Minibinder design against a Paracoccus DUF2513 domain-containing protein

Target sequence: MKLDLDLIRDILLWIEENQSIAHDDIHDIELPGHNDHEVAYHVARLAKAGFVDATLQRVGGTDPGEIFLLYSIHAIEWPGHDLLEHLRDKTAMERAKGLLKAAGVKTLTELFKALQAEGADRLRLYLGGEI

Starting binder, 94 residues: SEEREERYFRRFDLFRDFYEKVRNELDRYPPEIRERLDEKADRRMDRMEDNMEVYRELFERGLMPENPDIDRLVEKRFDYAFRILENILEEARQ

The site combines an acidic stretch of the target, around Asp28, Glu30 and Asp36, with a more hydrophobic strand surface carrying Val59, Phe68 and Leu70. Target Trp14 and His27 lie near the acidic stretch, and Gly60 and Glu66 lie in a loop beside the strands. The binder meets the site with its second and third helices and the loop between them. Every structure and outcome here is computed, and no binding has been measured.

Each candidate is compared with the parent, the best design so far. Substitutions always refer to the binder.

The first candidate is Arg43His/Tyr55Phe/Arg77Lys. Arg43 forms a salt bridge with target Glu30, and Tyr55 only grazes target Phe68 and Leu70. Arg77 pairs with target Asp28, hydrogen-bonds to the His27 backbone and lies against those residues and Leu70. The result is a predicted loss. Phe55 settles on target Phe68, but His43 trades its salt bridge for a hydrogen bond and Lys77 keeps only the backbone bond. Weaker charge pairing with the acidic stretch may be responsible.

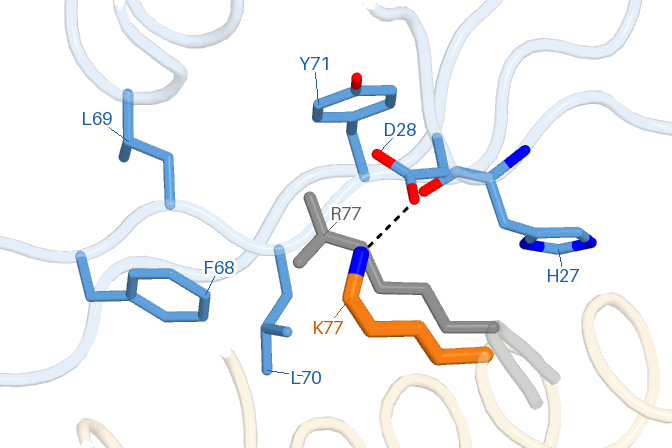
Arg77Lys near target His27, Asp28 and Leu70, with the old side chain gray, the new one orange and target residues blue. Each close-up shows one of several predicted models, with close polar atoms joined by dashes; some don't hold up in repeat predictions, and the text doesn't count them.

Next comes Leu37Met/Leu58Tyr/Ile84Arg. Leu37 has no stable contact, Leu58 in helix 2 rests on target Phe68, and Ile84 in helix 3 brushes target Glu30. This set is expected to help, and it becomes the parent. Tyr58 spreads across target Val59, Gly60, Glu66 and Phe68 and hydrogen-bonds to the Glu66 backbone, while Arg84 reaches target Trp14. Met37 makes no lasting contact. The wider coverage plausibly outweighs the salt bridges that binder Arg44 gives up.

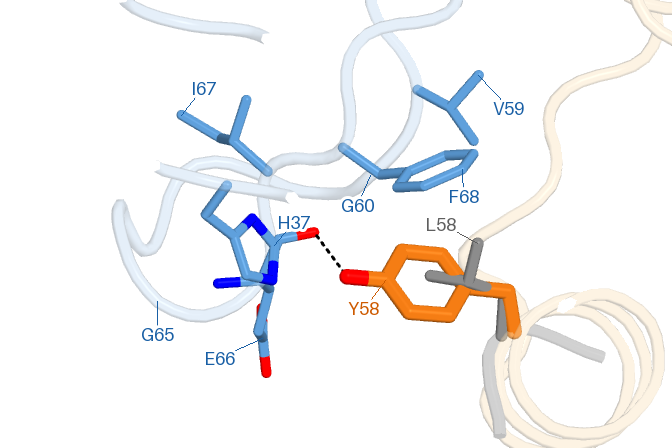
Leu58Tyr with target Val59, Gly60, Glu66 and Phe68.

Arg43His/Glu57Asp/Arg77Lys changes two residues with no stable contact in this parent, along with Arg77 at target His27, Asp28 and Leu70. It is expected to hurt. His43 hydrogen-bonds to target Glu30, and Asp57 stays out of the interface. Lys77 retains the salt bridge and backbone bond but not the packing, perhaps because it lacks arginine's broad, flat tip.

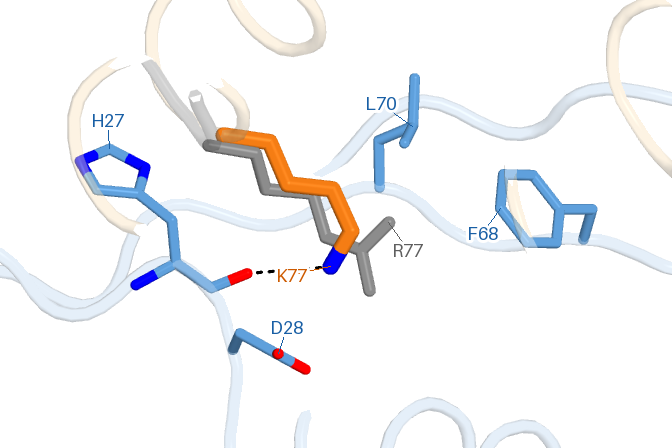
Arg77Lys with target His27, Asp28, Phe68 and Leu70.

In Arg47Gly/Pro65Ser/Leu73Phe, the outgoing Arg47 bridges target Asp28 and Asp36 and also contacts Glu30 and the Ile29 backbone. Pro65 grazes target Val59 and Gly60, and Leu73 sits on target Gln57 and Leu70. The predicted loss is large, with no reliable placement of the binder. Glycine removes a central positive charge and may loosen helix 2, though the other substitutions could contribute.

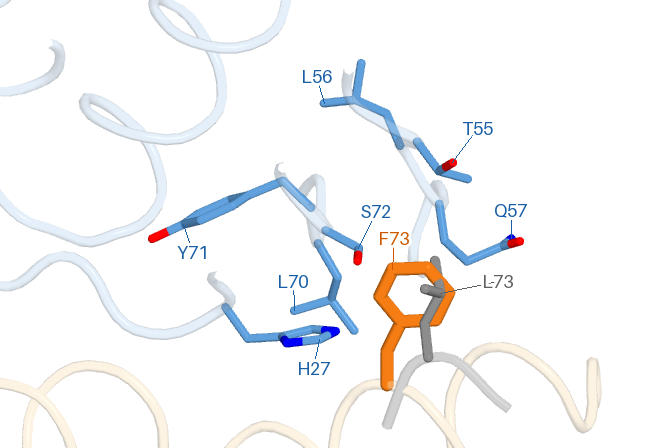
Leu73Phe with target Gln57, Leu70 and Ser72.

Arg11Lys/Tyr55Phe/Lys76Ala alters a helix 1 residue outside the interface, the tyrosine skimming target Phe68 and Leu70, and a lysine lying on target His27. A predicted gain makes this the new parent. Phe55 packs against target Phe68, Ala76 still touches His27, and Lys11 remains uninvolved. Dropping the hydroxyl may suit the hydrophobic patch, but Phe55 also appeared in the first candidate, so it does not ensure a gain.

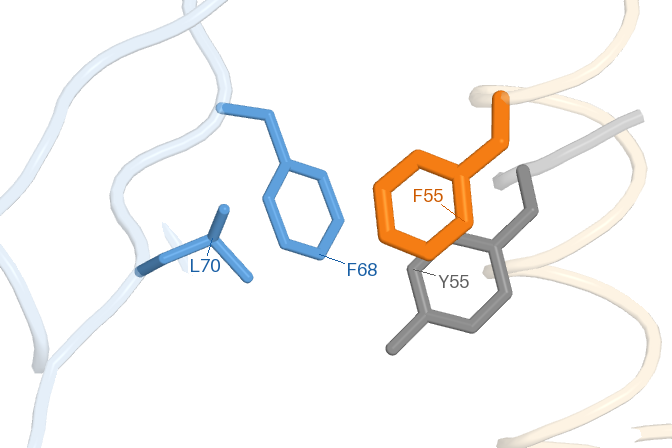
Tyr55Phe with target Phe68 and Leu70.

Tyr58Asp/Ile70Ser/Ala76Ser puts small polar residues in place of Tyr58 on the target's Gly60 and Glu66 loop, Ile70 on target Gln57 and Val59, and Ala76 on target His27. It is expected to hurt badly, and no dependable complex emerges. Likely causes are the lost hydrophobic surface and a negative charge placed near target Glu66.

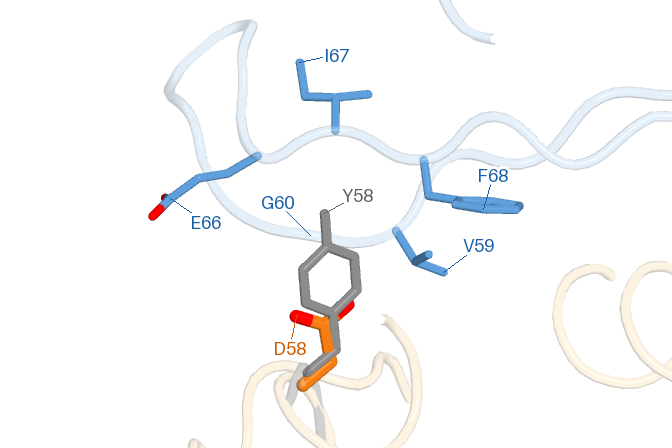
Tyr58Asp laid onto the parent's pose, with target Val59, Gly60, Glu66 and Phe68.

The following candidate is Arg47Tyr/Leu73Phe/Ala76Gly. Arg47 pairs with target Asp28 and Asp36, Leu73 touches target Gln57, Leu70 and Ser72, and Ala76 meets target His27. This brings a large predicted loss, with the binder's position left uncertain. Tyrosine cannot replace the charge at 47, but Phe73 is also shared with the earlier Gly47 candidate, so their effects cannot be separated.

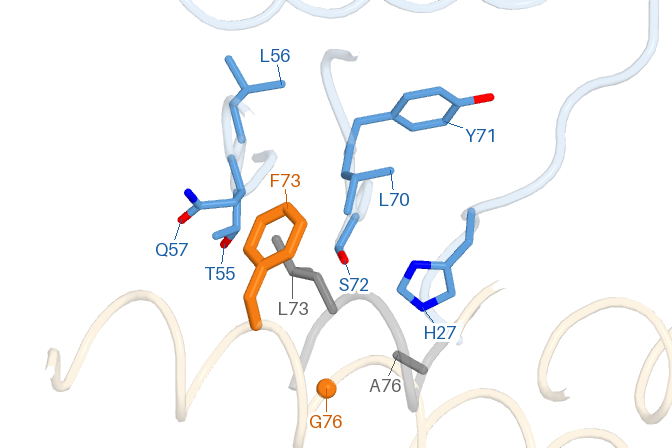
Leu73Phe and Ala76Gly with target His27, Gln57, Leu70 and Ser72.

Phe55Leu/Ile70Thr/Ala76Gly shrinks the side chains that touch target Phe68, target Gln57 and Val59, and target His27, respectively. A large loss is predicted. Leu55 loses its contact, Gly76 hardly reaches His27, and Thr70 hydrogen-bonds to Gln57 instead of packing. Binder Leu63 also loses its backbone bond to target Gly60. A new polar contact apparently cannot make up for thinner hydrophobic packing over the strands.

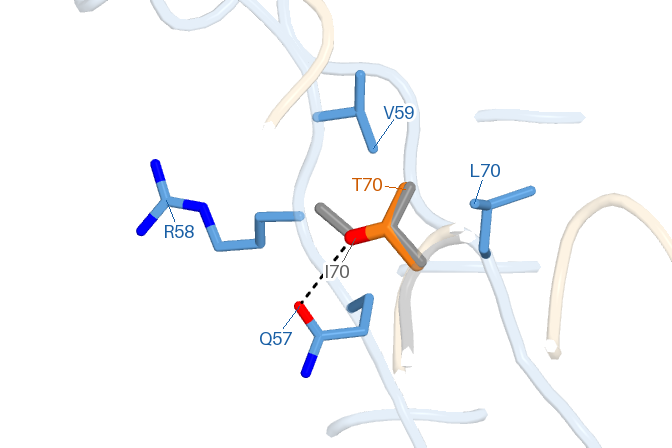
Ile70Thr with target Gln57, Val59 and Leu70.

Arg47Leu/Arg61Lys/Arg83Asn replaces arginines that form salt bridges with target Asp28 and Asp36, target Glu66, and target Asp24, in that order. The combination is expected to hurt. Lys61 keeps its bridge, but Leu47 merely rests against the aspartates and Asn83 lets go of Asp24. Binder Arg77 switches its pairing from target Asp28 to Asp36. The acidic surface probably needs the positive charges that were removed.

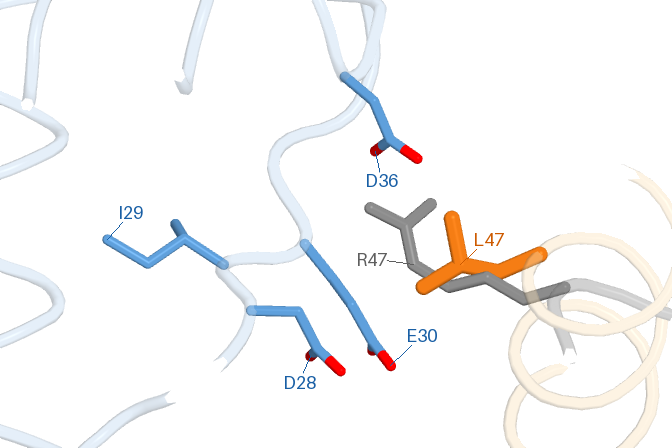
Arg47Leu with target Asp28, Glu30 and Asp36.

With Phe55Leu/Tyr58Phe/Leu73Ala, the residues replaced are Phe55 on target Phe68, Tyr58 with its bond to the target Glu66 backbone, and Leu73 on target Gln57, Leu70 and Ser72. The outcome is a predicted loss. Phe58 still covers the loop but has no hydroxyl to bond with, Leu55 again loses contact, and Ala73 no longer reaches Ser72. Any of these could weaken the fit.

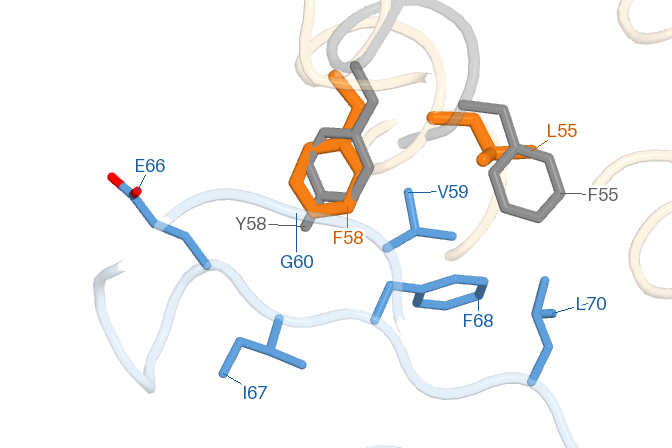
Tyr58Phe and Phe55Leu with target Val59, Gly60, Glu66 and Phe68.

Asn51Val/Arg61Lys/Pro65Ile changes Asn51 beside target Phe68, Arg61 paired with target Glu66, and Pro65 on target Val59. The prediction is essentially unchanged, and the parent stays. Val51 and Lys61 preserve their predecessors' contacts, while Ile65 loses its own. Elsewhere some backbone bonds disappear and binder Arg84 pairs with target Glu30, so the effects may offset one another.

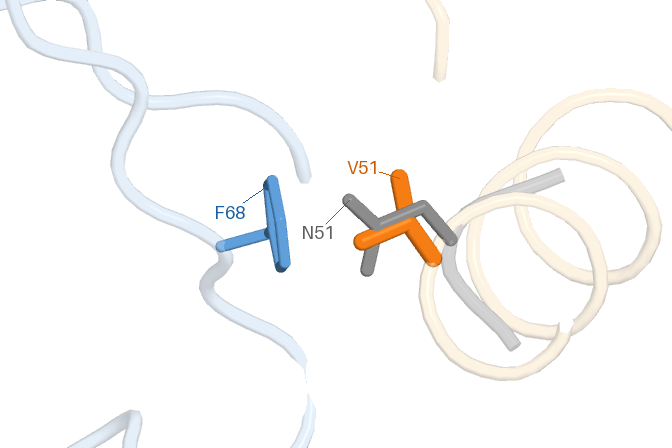
Asn51Val with target Phe68.

Next is Asp69Gln/Arg77Lys/Tyr80Phe. Asp69 touches target Gln57, Arg77 engages target His27, Asp28 and Phe68, and Tyr80 lies across target Trp14, Ile26, His27 and Asp28. A loss is predicted. Gln69 and Phe80 keep the same partners, and Lys77 holds its polar contacts but sheds its packing. That packing or the missing tyrosine hydroxyl could account for the difference.

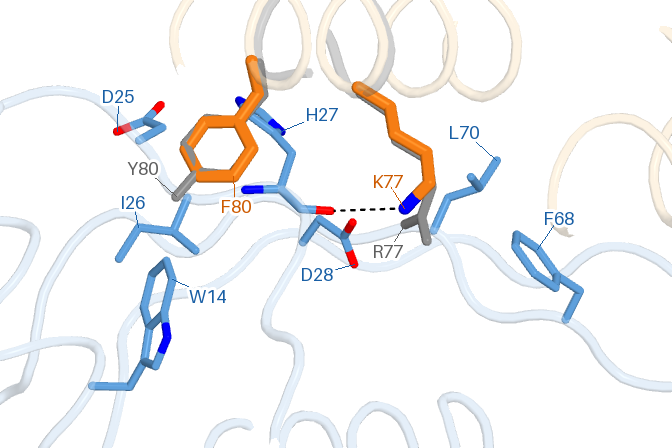
Tyr80Phe and Arg77Lys with target Trp14, Ile26, His27 and Asp28.

Ala76Gly/Arg77Lys/Arg83Lys involves the helix 3 residues that contact target His27, the His27 and Asp28 pair, and Asp24. It is expected neither to help nor to hurt. Gly76 only brushes His27, Lys77 keeps just its backbone bond, and Lys83 maintains the Asp24 bridge. A new bridge from binder Arg47 to target Glu30 may compensate. The parent is retained, but Gly76 and Lys77 can evidently be tolerated in some settings.

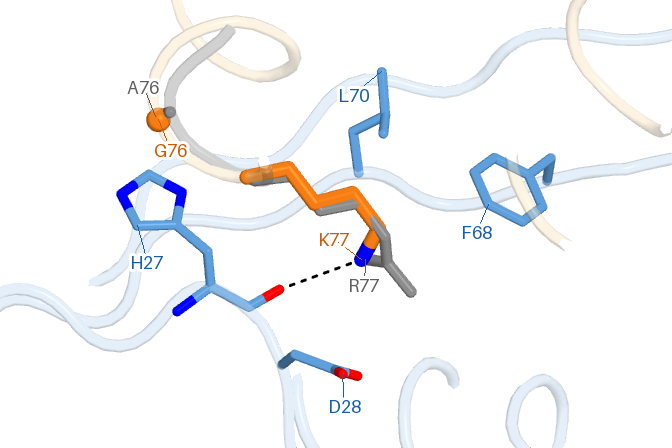
Arg77Lys and Ala76Gly with target His27, Asp28 and Phe68.

In Tyr58Pro/Leu63Met/Leu73Phe, Tyr58 starts out covering the target loop, Leu63 lies on target Gly60 and Gly61 with a backbone bond to Gly60, and Leu73 sits on the strands. These substitutions are expected to hurt. Pro58 barely reaches target Phe68, and Met63 shifts to target Glu66 without the bond. Phe73 spreads over target Thr55, Leu56, Gln57, Leu70 and Tyr71, so the ring can be accommodated. The lost hold on the loop and a proline within helix 2 are plausible causes.

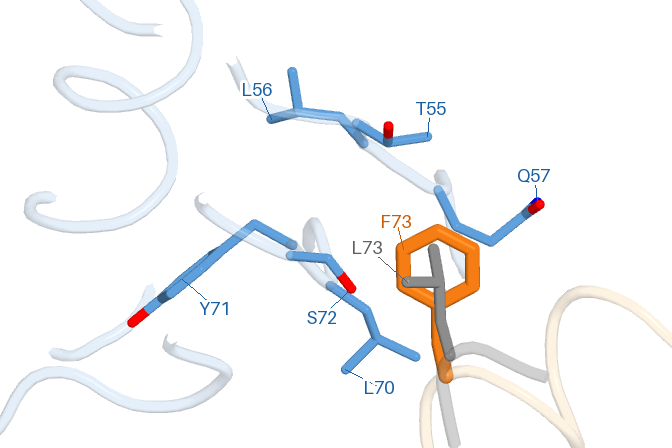
Leu73Phe with target Thr55, Leu56, Gln57, Leu70 and Tyr71.

Arg47Lys/Arg77Lys/Arg84Lys conserves charge at Arg47 on target Asp28 and Asp36, Arg77 on target His27, Asp28 and Phe68, and Arg84 on target Trp14. It gives a predicted loss. The salt bridges survive, and Lys47 adds a bond to the target Ile29 backbone. However, Lys77 loses its backbone bond and packing, and Lys84 leaves Trp14. Arginine's shape seems to matter as well as its charge.

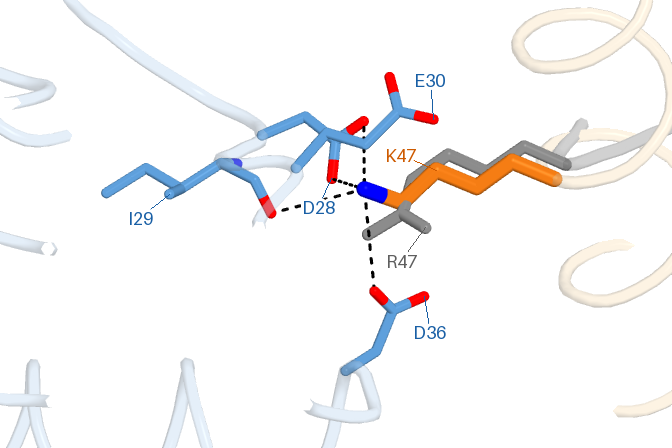
Arg47Lys with target Asp28, Ile29, Glu30 and Asp36.

Asn51Lys/Tyr58Asp/Ala76Tyr replaces the residues facing target Phe68, the Gly60 and Glu66 loop, and His27. The predicted loss is severe, and the binder has no well-defined pose. As before, Asp58 removes a ring and may repel target Glu66. A charge beside target Phe68 and extra bulk at 76 could add to the cost.

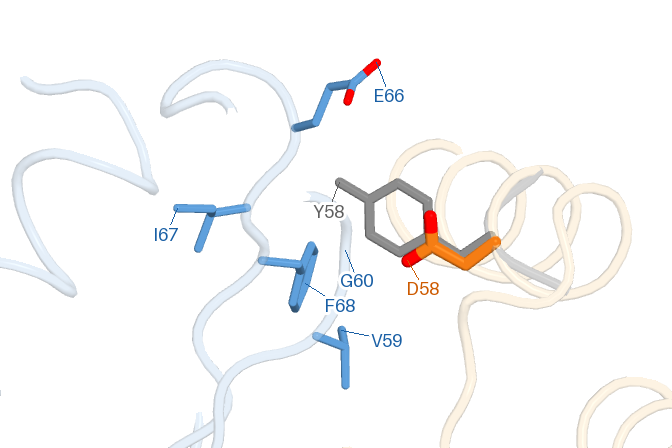
Tyr58Asp laid onto the parent's pose, with target Val59, Gly60, Glu66 and Phe68.

Arg43Asp/Arg47Gln/Leu63Arg changes the arginines paired with target Glu30, Asp28 and Asp36, plus the leucine on target Gly60 and Gly61. It is expected to hurt greatly, leaving no trustworthy arrangement of the chains. Reversing one charge and neutralizing another probably spoils the match to the acidic stretch, and Arg63 may also disturb the loop contact.

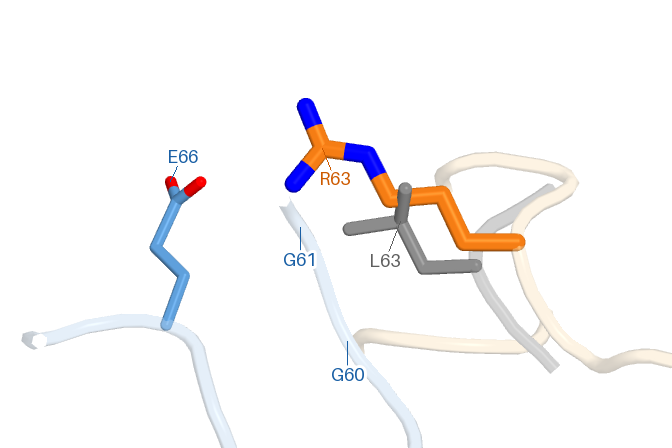
Leu63Arg laid onto the parent's pose, with target Gly60, Gly61 and Glu66.

Asp69Ser/Ala76Arg/Tyr80Phe acts on helix 3, where Asp69 meets target Gln57, Ala76 meets target His27, and Tyr80 spans target Trp14, Ile26, His27 and Asp28. The prediction is a loss. Each new side chain keeps the same partners, so the contacts do not explain it. Both Phe80 candidates fall behind, which hints at a role for the hydroxyl, though both also replace Asp69.

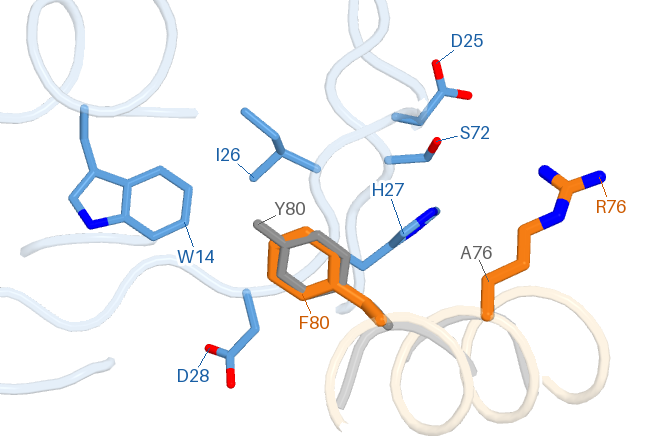
Tyr80Phe and Ala76Arg with target Trp14, Ile26, His27 and Asp28.

Ala76Tyr/Tyr80Asn/Arg84Trp alters Ala76 on target His27, Tyr80 between target Trp14 and the His27 loop, and Arg84 on Trp14. A large predicted loss follows. Tyr76 still touches His27, but Asn80 only grazes target Asp28 and Trp84 turns to target Glu30. Neither now covers Trp14, which suggests that the rings added nearby cannot stand in for the one at 80.

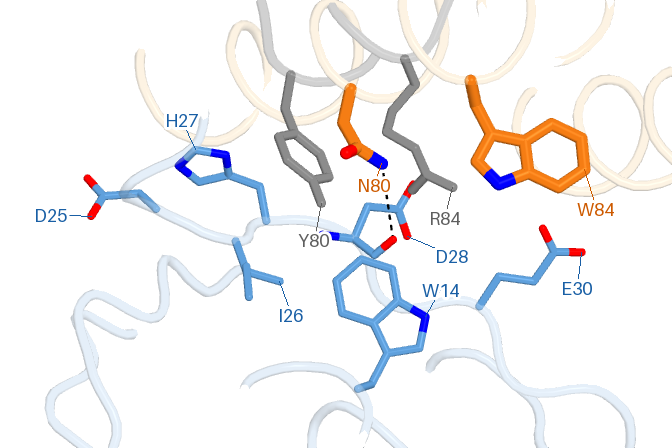
Tyr80Asn and Arg84Trp with target Trp14, Ile26, His27, Asp28 and Glu30.

The best design overall carries Arg11Lys/Leu37Met/Tyr55Phe/Leu58Tyr/Lys76Ala/Ile84Arg. It is a predicted gain over the start, and its interface is modelled with confidence.

Final binder: SEEREERYFRKFDLFRDFYEKVRNELDRYPPEIRERMDEKADRRMDRMEDNMEVFREYFERGLMPENPDIDRLVEARFDYAFRRLENILEEARQ

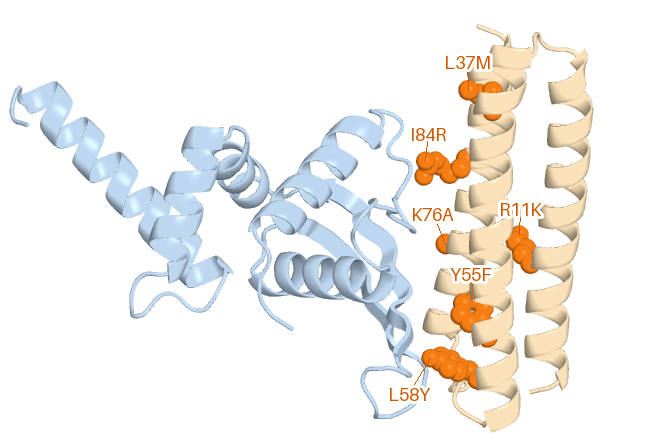
The final complex, with the target pale blue, the binder pale orange and side chains that differ from the start as orange spheres.

The predictions favor positive charge facing the target's acidic residues. Binder Arg47 and Arg77 carry the center at target Asp28 and Asp36, supported by Arg43 at Glu30, Arg61 at Glu66 and Arg83 at Asp24. Lysine appears acceptable at 61 and 83, while arginine is the safer choice at 47 and 77.

Over the target's strands and adjoining loop, they favor hydrophobic coverage: binder Phe55 on Phe68, Tyr58 bonded to the Glu66 backbone, Leu63 on Gly60, Ile70 on Val59 and Leu73 on Leu70. Near target Trp14 and His27, they favor Tyr80 and Arg84, with a small alanine at 76.

They disfavor removing the charge at 47, placing acidic residues at 43 or 58, using small polar residues at 70, and losing the ring at 55, 58 or 80. Because every candidate combines substitutions, these preferences for individual positions remain inferences.